User: The target is a DUF3791 domain-containing protein from Adlercreutzia: MAKSPEQLSVLLGTATLPGLFERLGFTEPCQIEEFYASNFYELLRNPDSGLWHLSSAALADLYRQEVERGFFDDPEEQS

The starting antibody Fv is: VH: QITLKESGPTLVKPTQTLTLTCTFSGFSLSTFALEVSWIRQPPGKALEWLASIFFSDYKYYNPSLKSRLTVTKDTSKNQVVLTMTNMDPVDTATYYCARTQHGGFEYWGQGTLVTVSS VL: DIQMTQSPSSLSTSVGDRVTITCRASQDIYIYLAWYQQKPGKAPKLLIYDASNLQSGVASRFSGSGSGTDFTFTISSLQPEDVATYFCQQDFGSLPTFGQGTKLEIK

Backbone model:
């Protein structure tokens, strides 16, 4: 199920990010701004990374790792 | 291929601590983005999520039961362990472990019925 | 907590009929709704995730639709092996909750 960058952007905005932000407990605009500036989001919006097909819970776990450590563990089982 | 199996006591007395083990094969607990969950079902009633643990070791608990629950994992044994304290007859249920990675609870163990007799 | 209300609670119909089961969430859950089949004495089996995505290995007669608060599960042509209880489950936020189930029987 391949997605163009445009198709992925629509999926992220209408479904993936709302669920992710809820799980992360974002309450302040600066939290959302930091997310959009993150290396995690750069990879998430890239169709070739394969992150877009993970659950919102898995995505939240990865982002928490990046916030805590500055990186998240190597993604090798994304299909 | 991928299997999960619950093990532990099938009968406990009120106030005792329940310990259940989920043993799995066909995947590793270090699998990227993996979540293992415990879910129970009282006879004839809806499923109730109890707790989850991620490959990162991050843990989530049902808020209404959090004081009674502990979930841990042992990657070398391919096991996830649930501990639930102060059991009561209302906790009688079939207990399942389940796996999530992409969405929904994709793989389930067979379940183990735990009866708490007064 | 997000409550999930299923309708109907039980349903009896004929082989070959179209079956429709609905699930309503107490708040907007976007698309984060899954459907499960459970036969007596067995664990649930995931059929559909994210409202409309068919799980690998699941027959194409099963489908789901909806978003927001109202969701529909459909069996296009009921088969004898589809006798089971069907549950919805929301996966929005940090506390998954399940519908009470719909018991499906064949006349």
């Amino acid at each position: 199920m391949a997605k163009s960058p445009e198709q992925l952007s629509v999926l992220l905005g209408t479904a993936t990010l709302p669920g992710l932000f809820e799980r992360l407990g974002f309450t302040e605009p600066c939290q959302i701004e930091e997310f959009y500036a993150s290396n995690f989001y750069e990879l998430l919006r890239n169709p070739d990374s394969g992150l877009w097909h993970l659950s919102s819970a898995a995505l939240a776990d990865l982002y928490r790792q990046e916030v805590e450590r500055g990186f998240f563990d190597d993604p090798e089982e994304q299909s | 291929q991928i299997t999960l199996k619950e093990s532990g006591p099938t009968l406990v007395k009120p106030t005792q601590t329940l310990t259940l083990t989920c043993t799995f094969s066909g995947f590793s607990l270090s699998t990227f983005a993996l979540e293992v969950s415990w879910i129970r079902q009282p006879p004839g009633k809806a499923l109730e999520w109890l707790a989850s643990i991620f490959f990162s070791d991050y843990k989530y608990y049902n808020p209404s039961l959090k004081s009674r629950l502990t979930v841990t994992k042992d990657t070398s044994k391919n096991q996830v362990v649930l501990t639930m304290t102060n059991m009561d007859p209302v906790d009688t249920a079939t207990y399942y472990c389940a796996r999530t990675q992409h969405g929904g609870f994709e793989y389930w163990g067979q379940g183990t019925l735990v009866t708490v007799s007064s | 907590d997000i409550q999930m209300t299923q309708s109907p609670s039980s349903l009896s119909t004929s082989v070959g009929d179209r079956v429709t089961i609905t699930c309503r969430a107490s708040q907007d859950i976007y698309i984060y709704l899954a459907w499960y089949q459970q036969k007596p004495g067995k664990a649930p089996k995931l059929l559909i995730y994210d409202a409309s995505n068919l799980q690998s290995g699941v027959a194409s007669r099963f489908s789901g639709s909806g978003s927001g608060t109202d969701f529909t599960f459909t069996i296009s042509s009921l088969q004898p092996e589809d006798v089971a209880t069907y549950f919805c489950q929301q996966d929005f936020g940090s506390l998954p909750t399940f519908g009470q189930g719909t018991k499906l029987e064949i006349k």

Where do they meet?

Expert: On a mostly helical surface. The light chain covers the target from Ala15 to Arg23 and reaches Ser56, while the heavy chain lies along Leu51 to Gln65 and around Pro75. All structures and changes in binding here come from computation, not measurement. Numbering is sequential along each chain.

User: The first step pairs heavy-chain Y60L with light-chain Y30I. What happens?

Expert: Tyr60 has no steady target contact, and Tyr30 rests on target Pro18. Computed binding goes up, making this the working design. Ile30 touches both Ala15 and Pro18 of the target, a nonpolar patch that may suit it, though either substitution could be responsible.

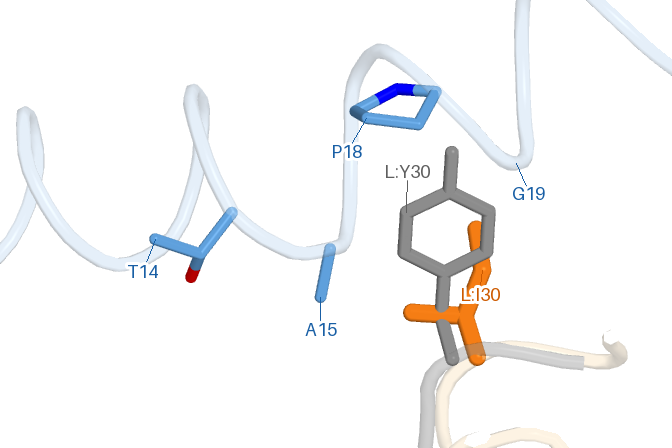
Light-chain Y30I near target Ala15 and Pro18, with the old side chain gray, the new one orange and target residues blue. Only one of the repeated predictions is pictured each time, with dashes for its possible hydrogen bonds; some don't hold up in repeat predictions, and the text doesn't count them.

User: What about heavy-chain F55Y and H102T with light-chain Y32Q and G93S?

Expert: On the target, Phe55 touches Asp73, His102 touches His53, Tyr32 meets Ala15, Gly19 and Ser56, and Gly93's backbone bonds to Arg23. The variant ranks higher, and all four carry forward. Thr102 makes a backbone hydrogen bond to target Ser55, Gln32 keeps only the Ser56 bond, and the other two retain their partners. Smaller polar residues may fit better near these serines, but no substitution is isolated.

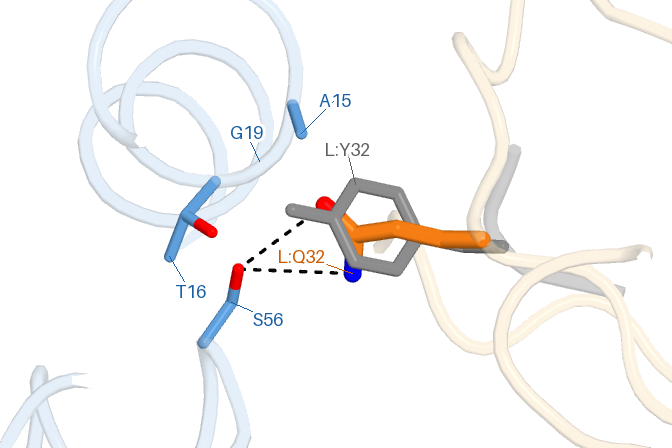
Light-chain Y32Q beside target Ala15, Gly19 and Ser56.

User: And light-chain I31L with S94M?

Expert: Ile31 sits against target Ala15, while Ser94 grazes target Arg23. Predicted affinity decreases. Met94 settles against Arg23, but Leu31 nearly loses Ala15, so isoleucine's shape may matter more than the added contact.

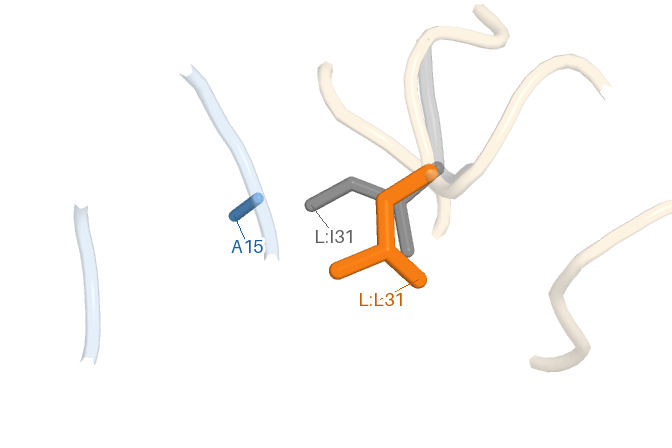
Light-chain I31L beside target Ala15.

User: How do heavy-chain F32M and F54H fare?

Expert: Phe32 lies among target Leu51, Leu62 and Asp73 to Pro75; Phe54 covers target Ala57 and Asp61. Computed binding goes down sharply. The variant cannot be placed reliably, so lost hydrophobic packing is only a possible cause.

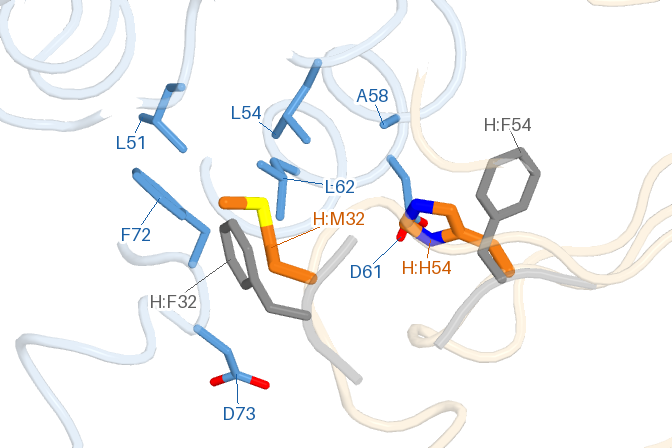
Heavy-chain F32M and F54H, overlaid on the earlier pose, near target Leu51, Asp61 and Leu62.

User: What comes of heavy-chain T102S with light-chain I30F, Q32P and S93G?

Expert: Thr102, Gln32 and Ser93 hydrogen-bond to target Ser55, Ser56 and Arg23 respectively, and Ile30 touches target Ala15 and Pro18. This step ranks far lower. The Arg23 bond survives, but both bonds to the target serines disappear, and Phe30 holds only Pro18. Those losses plausibly add up; proline's side chain cannot hydrogen-bond.

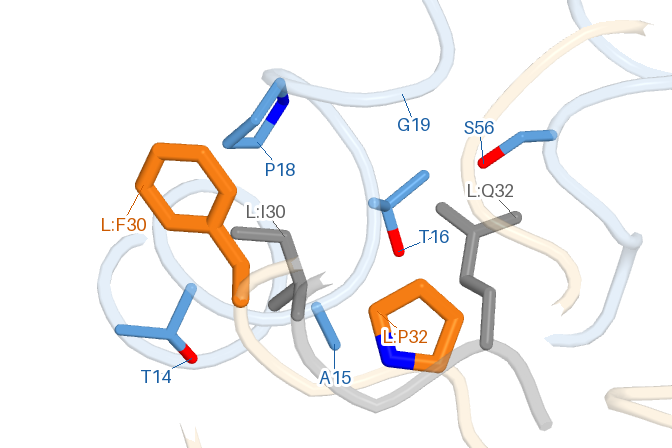
Light-chain I30F and Q32P near target Ala15, Pro18 and Ser56.

User: Next is heavy-chain Y58R with light-chain D91W, S93E and S94W.

Expert: Tyr58 leans on target Arg64. The others surround target Arg23, with Asp91 forming a salt bridge. The set is expected to hurt badly, and no dependable pose emerges. Putting arginine beside Arg64 and crowding Arg23 with tryptophans could both contribute.

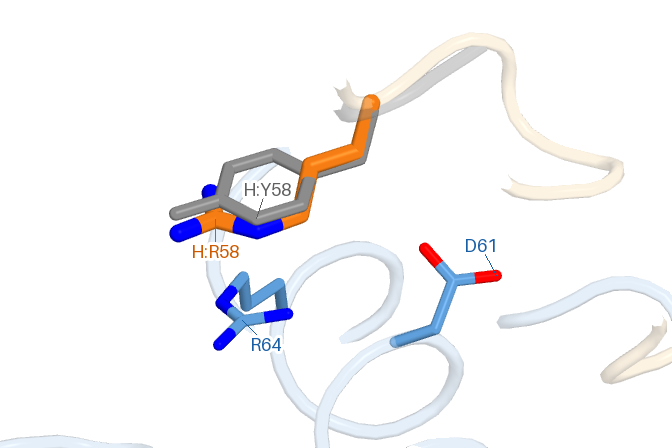
Heavy-chain Y58R, overlaid on the earlier pose, near target Asp61 and Arg64.

User: What do heavy-chain S56P and L60K do?

Expert: Ser56 hydrogen-bonds to target Asp61 and touches Gln65; Leu60 skims target Arg23. Predicted affinity decreases steeply, and the new contacts are uncertain. Proline removes a hydrogen-bond donor and may distort the loop, while lysine could repel Arg23.

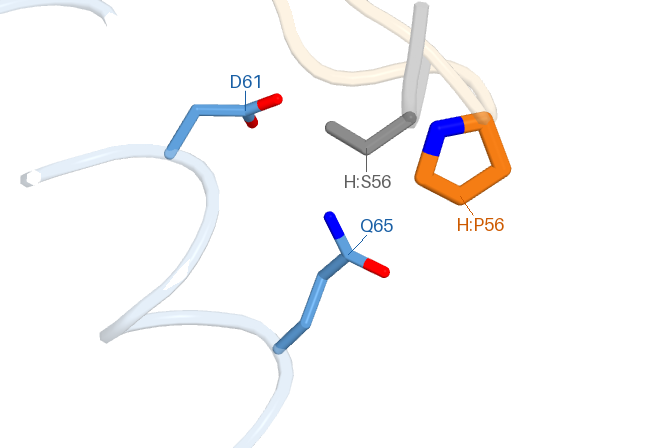
Heavy-chain S56P, overlaid on the earlier pose, near target Asp61 and Gln65.

User: And light-chain D91W with F92R?

Expert: Asp91 pairs with target Arg23, and Phe92 lies across target Pro18, Gly19 and Glu22. The pair ranks much lower. Arg92 gains a salt bridge to Glu22 but leaves Pro18, the Arg23 salt bridge goes, and heavy-chain Thr102 loses its bond to target Ser55. The new charge pair apparently cannot compensate.

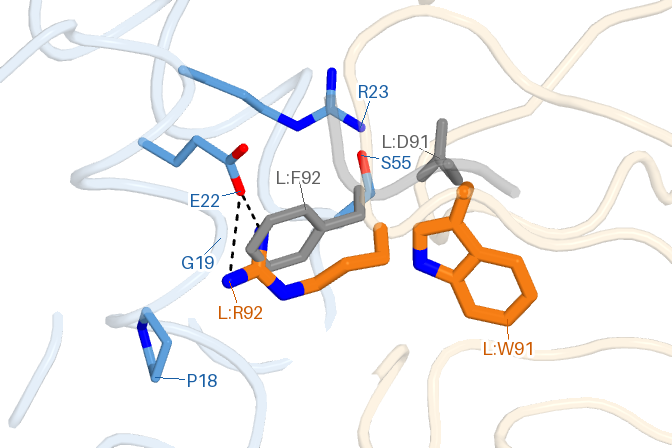
Light-chain F92R and D91W near target Pro18, Glu22 and Arg23.

User: How about heavy-chain F32I with light-chain Q32Y?

Expert: Phe32 spans target Leu51, Leu62 and Asp73 to Pro75, while Gln32 bonds to target Ser56. Computed binding is about unchanged, so the working design stays. Ile32 keeps just Asp73 and Pro75, and Tyr32 trades Ser56 for backbone bonds to target Ala15 and Thr16 plus nearby packing. Gains and losses may cancel.

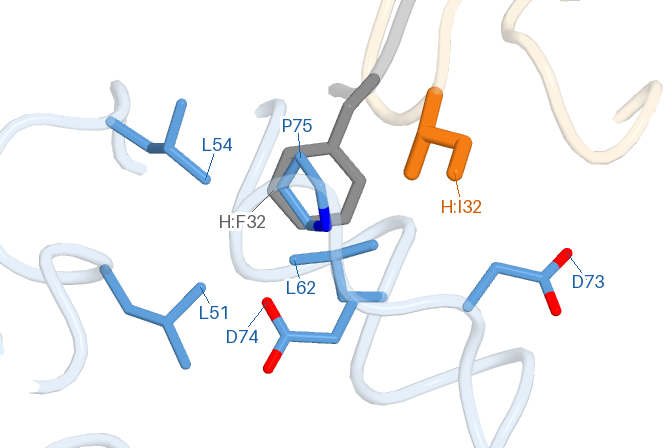
Heavy-chain F32I among target Leu51, Leu62, Asp73 and Pro75.

User: What follows from heavy-chain E35D and Y55F with light-chain D91S and F92R?

Expert: On the target, Glu35 brushes Ala57, Tyr55 touches Asp73, Asp91 pairs with Arg23, and Phe92 covers Pro18, Gly19 and Glu22. Predicted affinity decreases greatly. Phe55 adds contacts with target Asp61 and Leu62, and Arg92 pairs with Glu22. However, Asp35 sits near the like-charged Asp61, and both the Phe92 ring and the Arg23 salt bridge are gone; any of these could outweigh the gains.

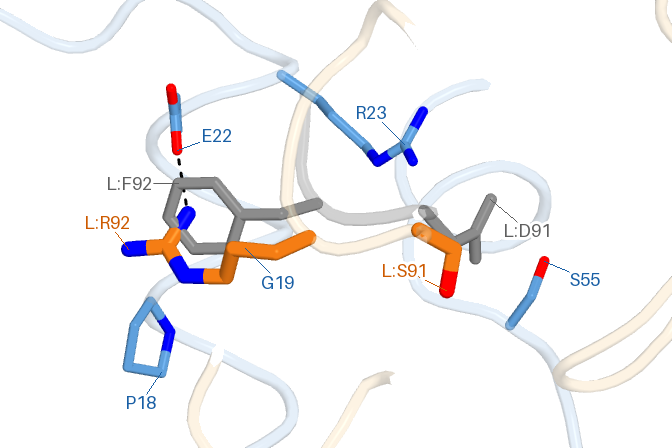
Light-chain F92R and D91S near target Pro18, Glu22 and Arg23.

User: And light-chain F92L with S93G?

Expert: Phe92 rests on the target helix around Gly19, and Ser93's backbone bonds to target Arg23. Computed binding goes far down, with no trustworthy pose. Gly93 made that same bond in the starting design, so suspicion falls on losing the flat ring, although the two aren't separated.

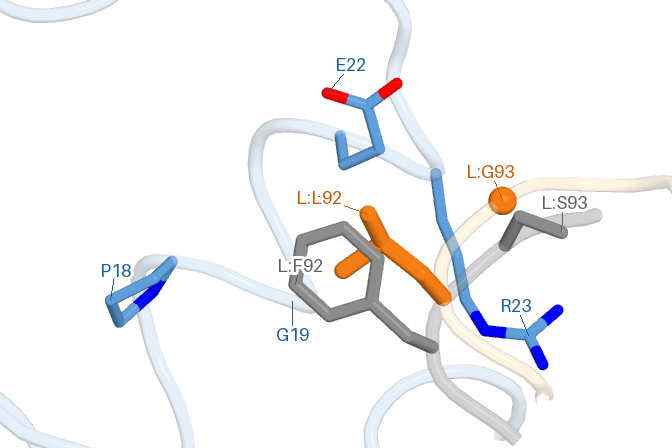
Light-chain F92L and S93G near target Pro18, Gly19, Glu22 and Arg23.

User: What about heavy-chain F32I with light-chain P96L?

Expert: Phe32 contacts target Leu51, Leu62 and Asp73 to Pro75; Pro96 hardly reaches target Arg23. This step is expected to help and becomes the working design. Ile32 meets target Asp73, Pro75 and Gln78, Leu96 stays peripheral, and light-chain Asp91 loses its salt bridge. The contacts don't explain the gain. Since F32I gave no net change alongside Q32Y, the accompanying substitution seems to matter.

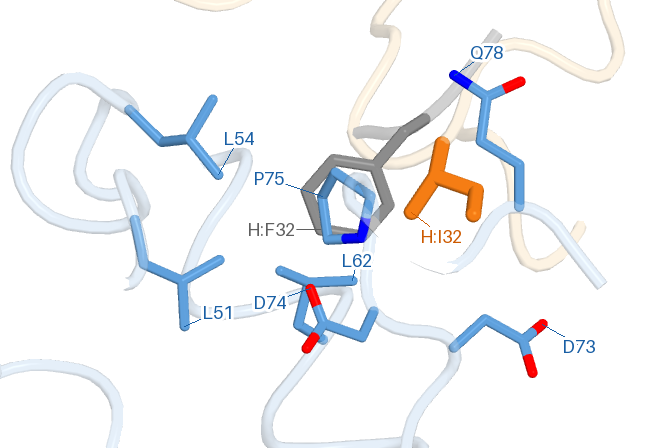
Heavy-chain F32I near target Asp73, Pro75 and Gln78.

User: Then heavy-chain I32H with light-chain D91Q?

Expert: Ile32 touches target Asp73, Pro75 and Gln78, and Asp91 has a backbone bond to target Arg23. The result ranks lower. His32 bonds to the backbone of target Asp74 but leaves Gln78, while Gln91 keeps the Arg23 bond. Losing nonpolar packing, or the negative charge near Arg23, may be the cost.

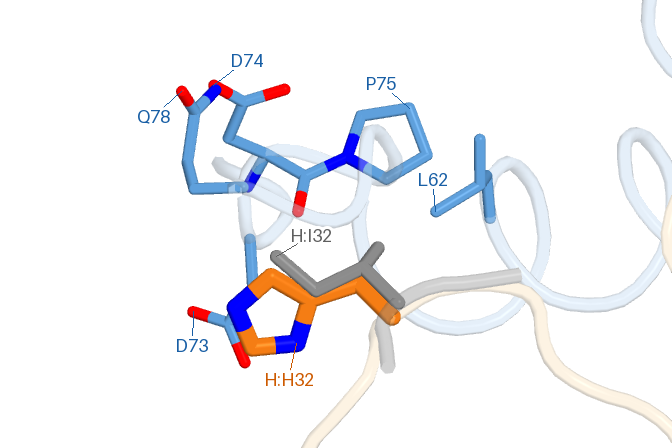
Heavy-chain I32H near target Asp74, Pro75 and Gln78.

User: How do light-chain Q32K and S93A compare?

Expert: Gln32 bonds to target Ser56, and Ser93 to target Arg23. Computed binding goes down. Ala93 preserves its backbone bond, but Lys32 only grazes Ser56, and light-chain Ile30 slips off target Ala15. Lysine probably replaces glutamine's neutral amide poorly.

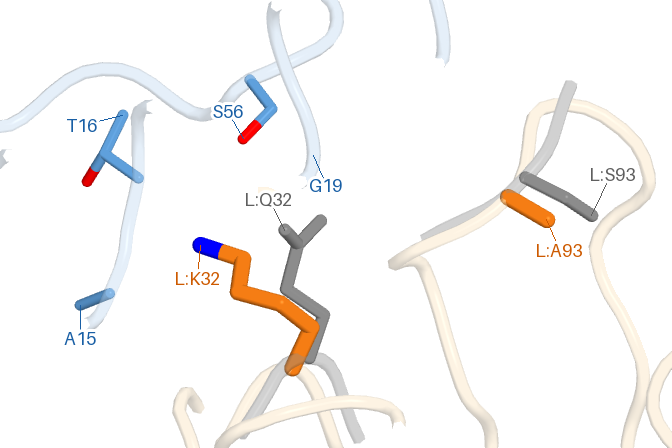
Light-chain Q32K and S93A with target Ala15, Gly19 and Ser56.

User: And heavy-chain S56F with light-chain I30V?

Expert: Ser56 bonds to target Asp61 and touches Gln65, while Ile30 covers target Ala15 and Pro18. A large decrease in predicted affinity follows, and the pose is unresolved. Phenylalanine lacks the hydroxyl and may be too bulky, though the shorter valine could also contribute.

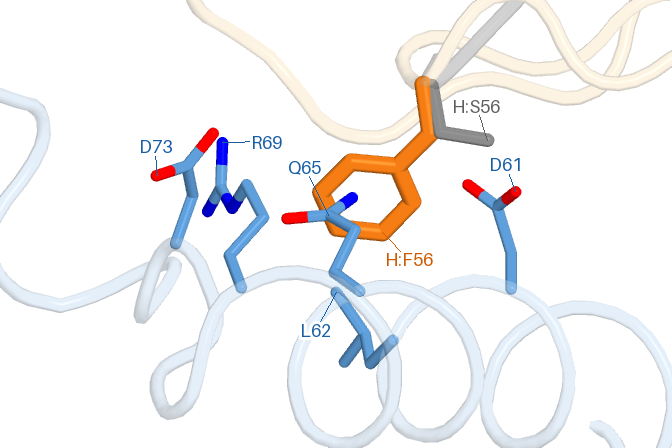
Heavy-chain S56F, overlaid on the earlier pose, near target Asp61, Leu62 and Gln65.

User: What happens with heavy-chain T102N and light-chain S93Q?

Expert: Thr102 now only brushes target His53 and Ser55, and Ser93 holds its backbone bond to target Arg23. The variant ranks far lower. Yet Gln93 adds a hydrogen bond to target Glu22, light-chain Asp91 regains its salt bridge, and Asn102 remains in faint contact. These contacts leave the drop unexplained.

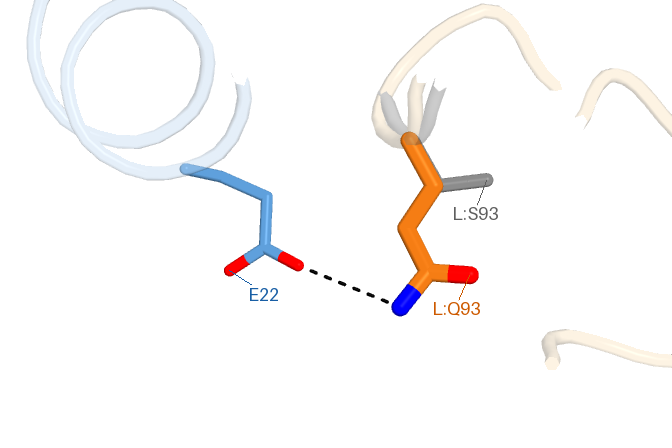
Light-chain S93Q beside target Glu22.

User: And heavy-chain Y55T with light-chain F92E?

Expert: Tyr55 touches and hydrogen-bonds to target Asp73; Phe92 covers target Pro18, Gly19 and Glu22. Together the substitutions are expected to hurt severely. Both new residues lose those contacts, and light-chain Ile30 leaves Pro18. Removing two rings likely costs packing, and Glu92 may be repelled by Glu22.

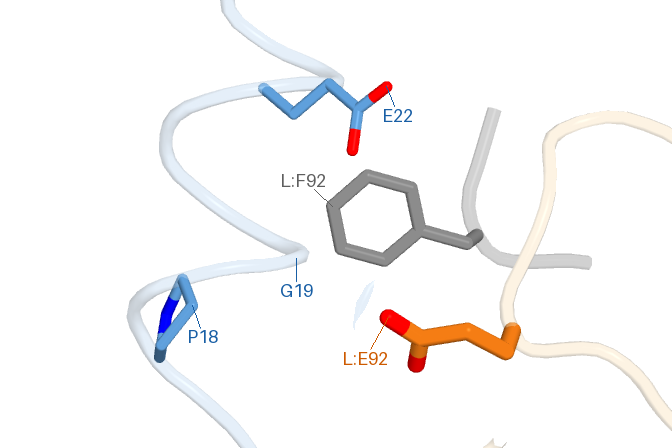
Light-chain F92E near target Pro18, Gly19 and Glu22.

User: Which design ranks highest overall?

Expert: The one carrying heavy-chain F32I, F55Y, Y60L and H102T with light-chain Y30I, Y32Q, G93S and P96L. It ranks far higher than the start, and its interface is predicted with confidence.

Its sequence is: VH: QITLKESGPTLVKPTQTLTLTCTFSGFSLSTIALEVSWIRQPPGKALEWLASIFYSDYKLYNPSLKSRLTVTKDTSKNQVVLTMTNMDPVDTATYYCARTQTGGFEYWGQGTLVTVSS VL: DIQMTQSPSSLSTSVGDRVTITCRASQDIIIQLAWYQQKPGKAPKLLIYDASNLQSGVASRFSGSGSGTDFTFTISSLQPEDVATYFCQQDFSSLLTFGQGTKLEIK

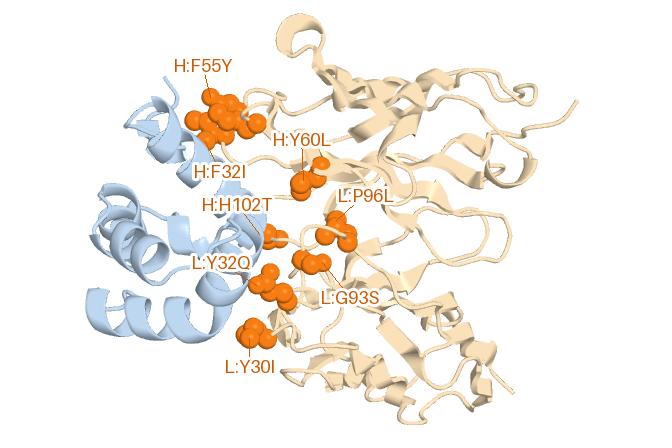
The whole final complex, with the target pale blue, the binder pale orange and side chains that differ from the start as orange spheres.

User: What does this target want from a binder?

Expert: Substitutions came in groups, so individual preferences are inferences. In the light chain, the predictions favor isoleucines at 30 and 31 on the target's Ala15 and Pro18 patch, Gln32 bonding to target Ser56, and aromatic Phe92 over target Gly19. Acidic Asp91 and small Ser93 hold target Arg23 through backbone bonds.

In the heavy chain, they favor small, polar Ser56 against target Asp61, and rings at 54, 55 and 58 against target Ala57, Asp73 and Arg64 respectively. Isoleucine or phenylalanine suits position 32 near target Pro75, while Gln101 pairs its backbone with that of target Ser55.

They disfavor variants that replace light-chain Phe92 or Asp91, put proline or lysine at light-chain 32, or put proline or bulk at heavy-chain 56. An extra salt bridge or hydrogen bond to target Glu22 is not enough to raise predicted affinity in any variant that makes one.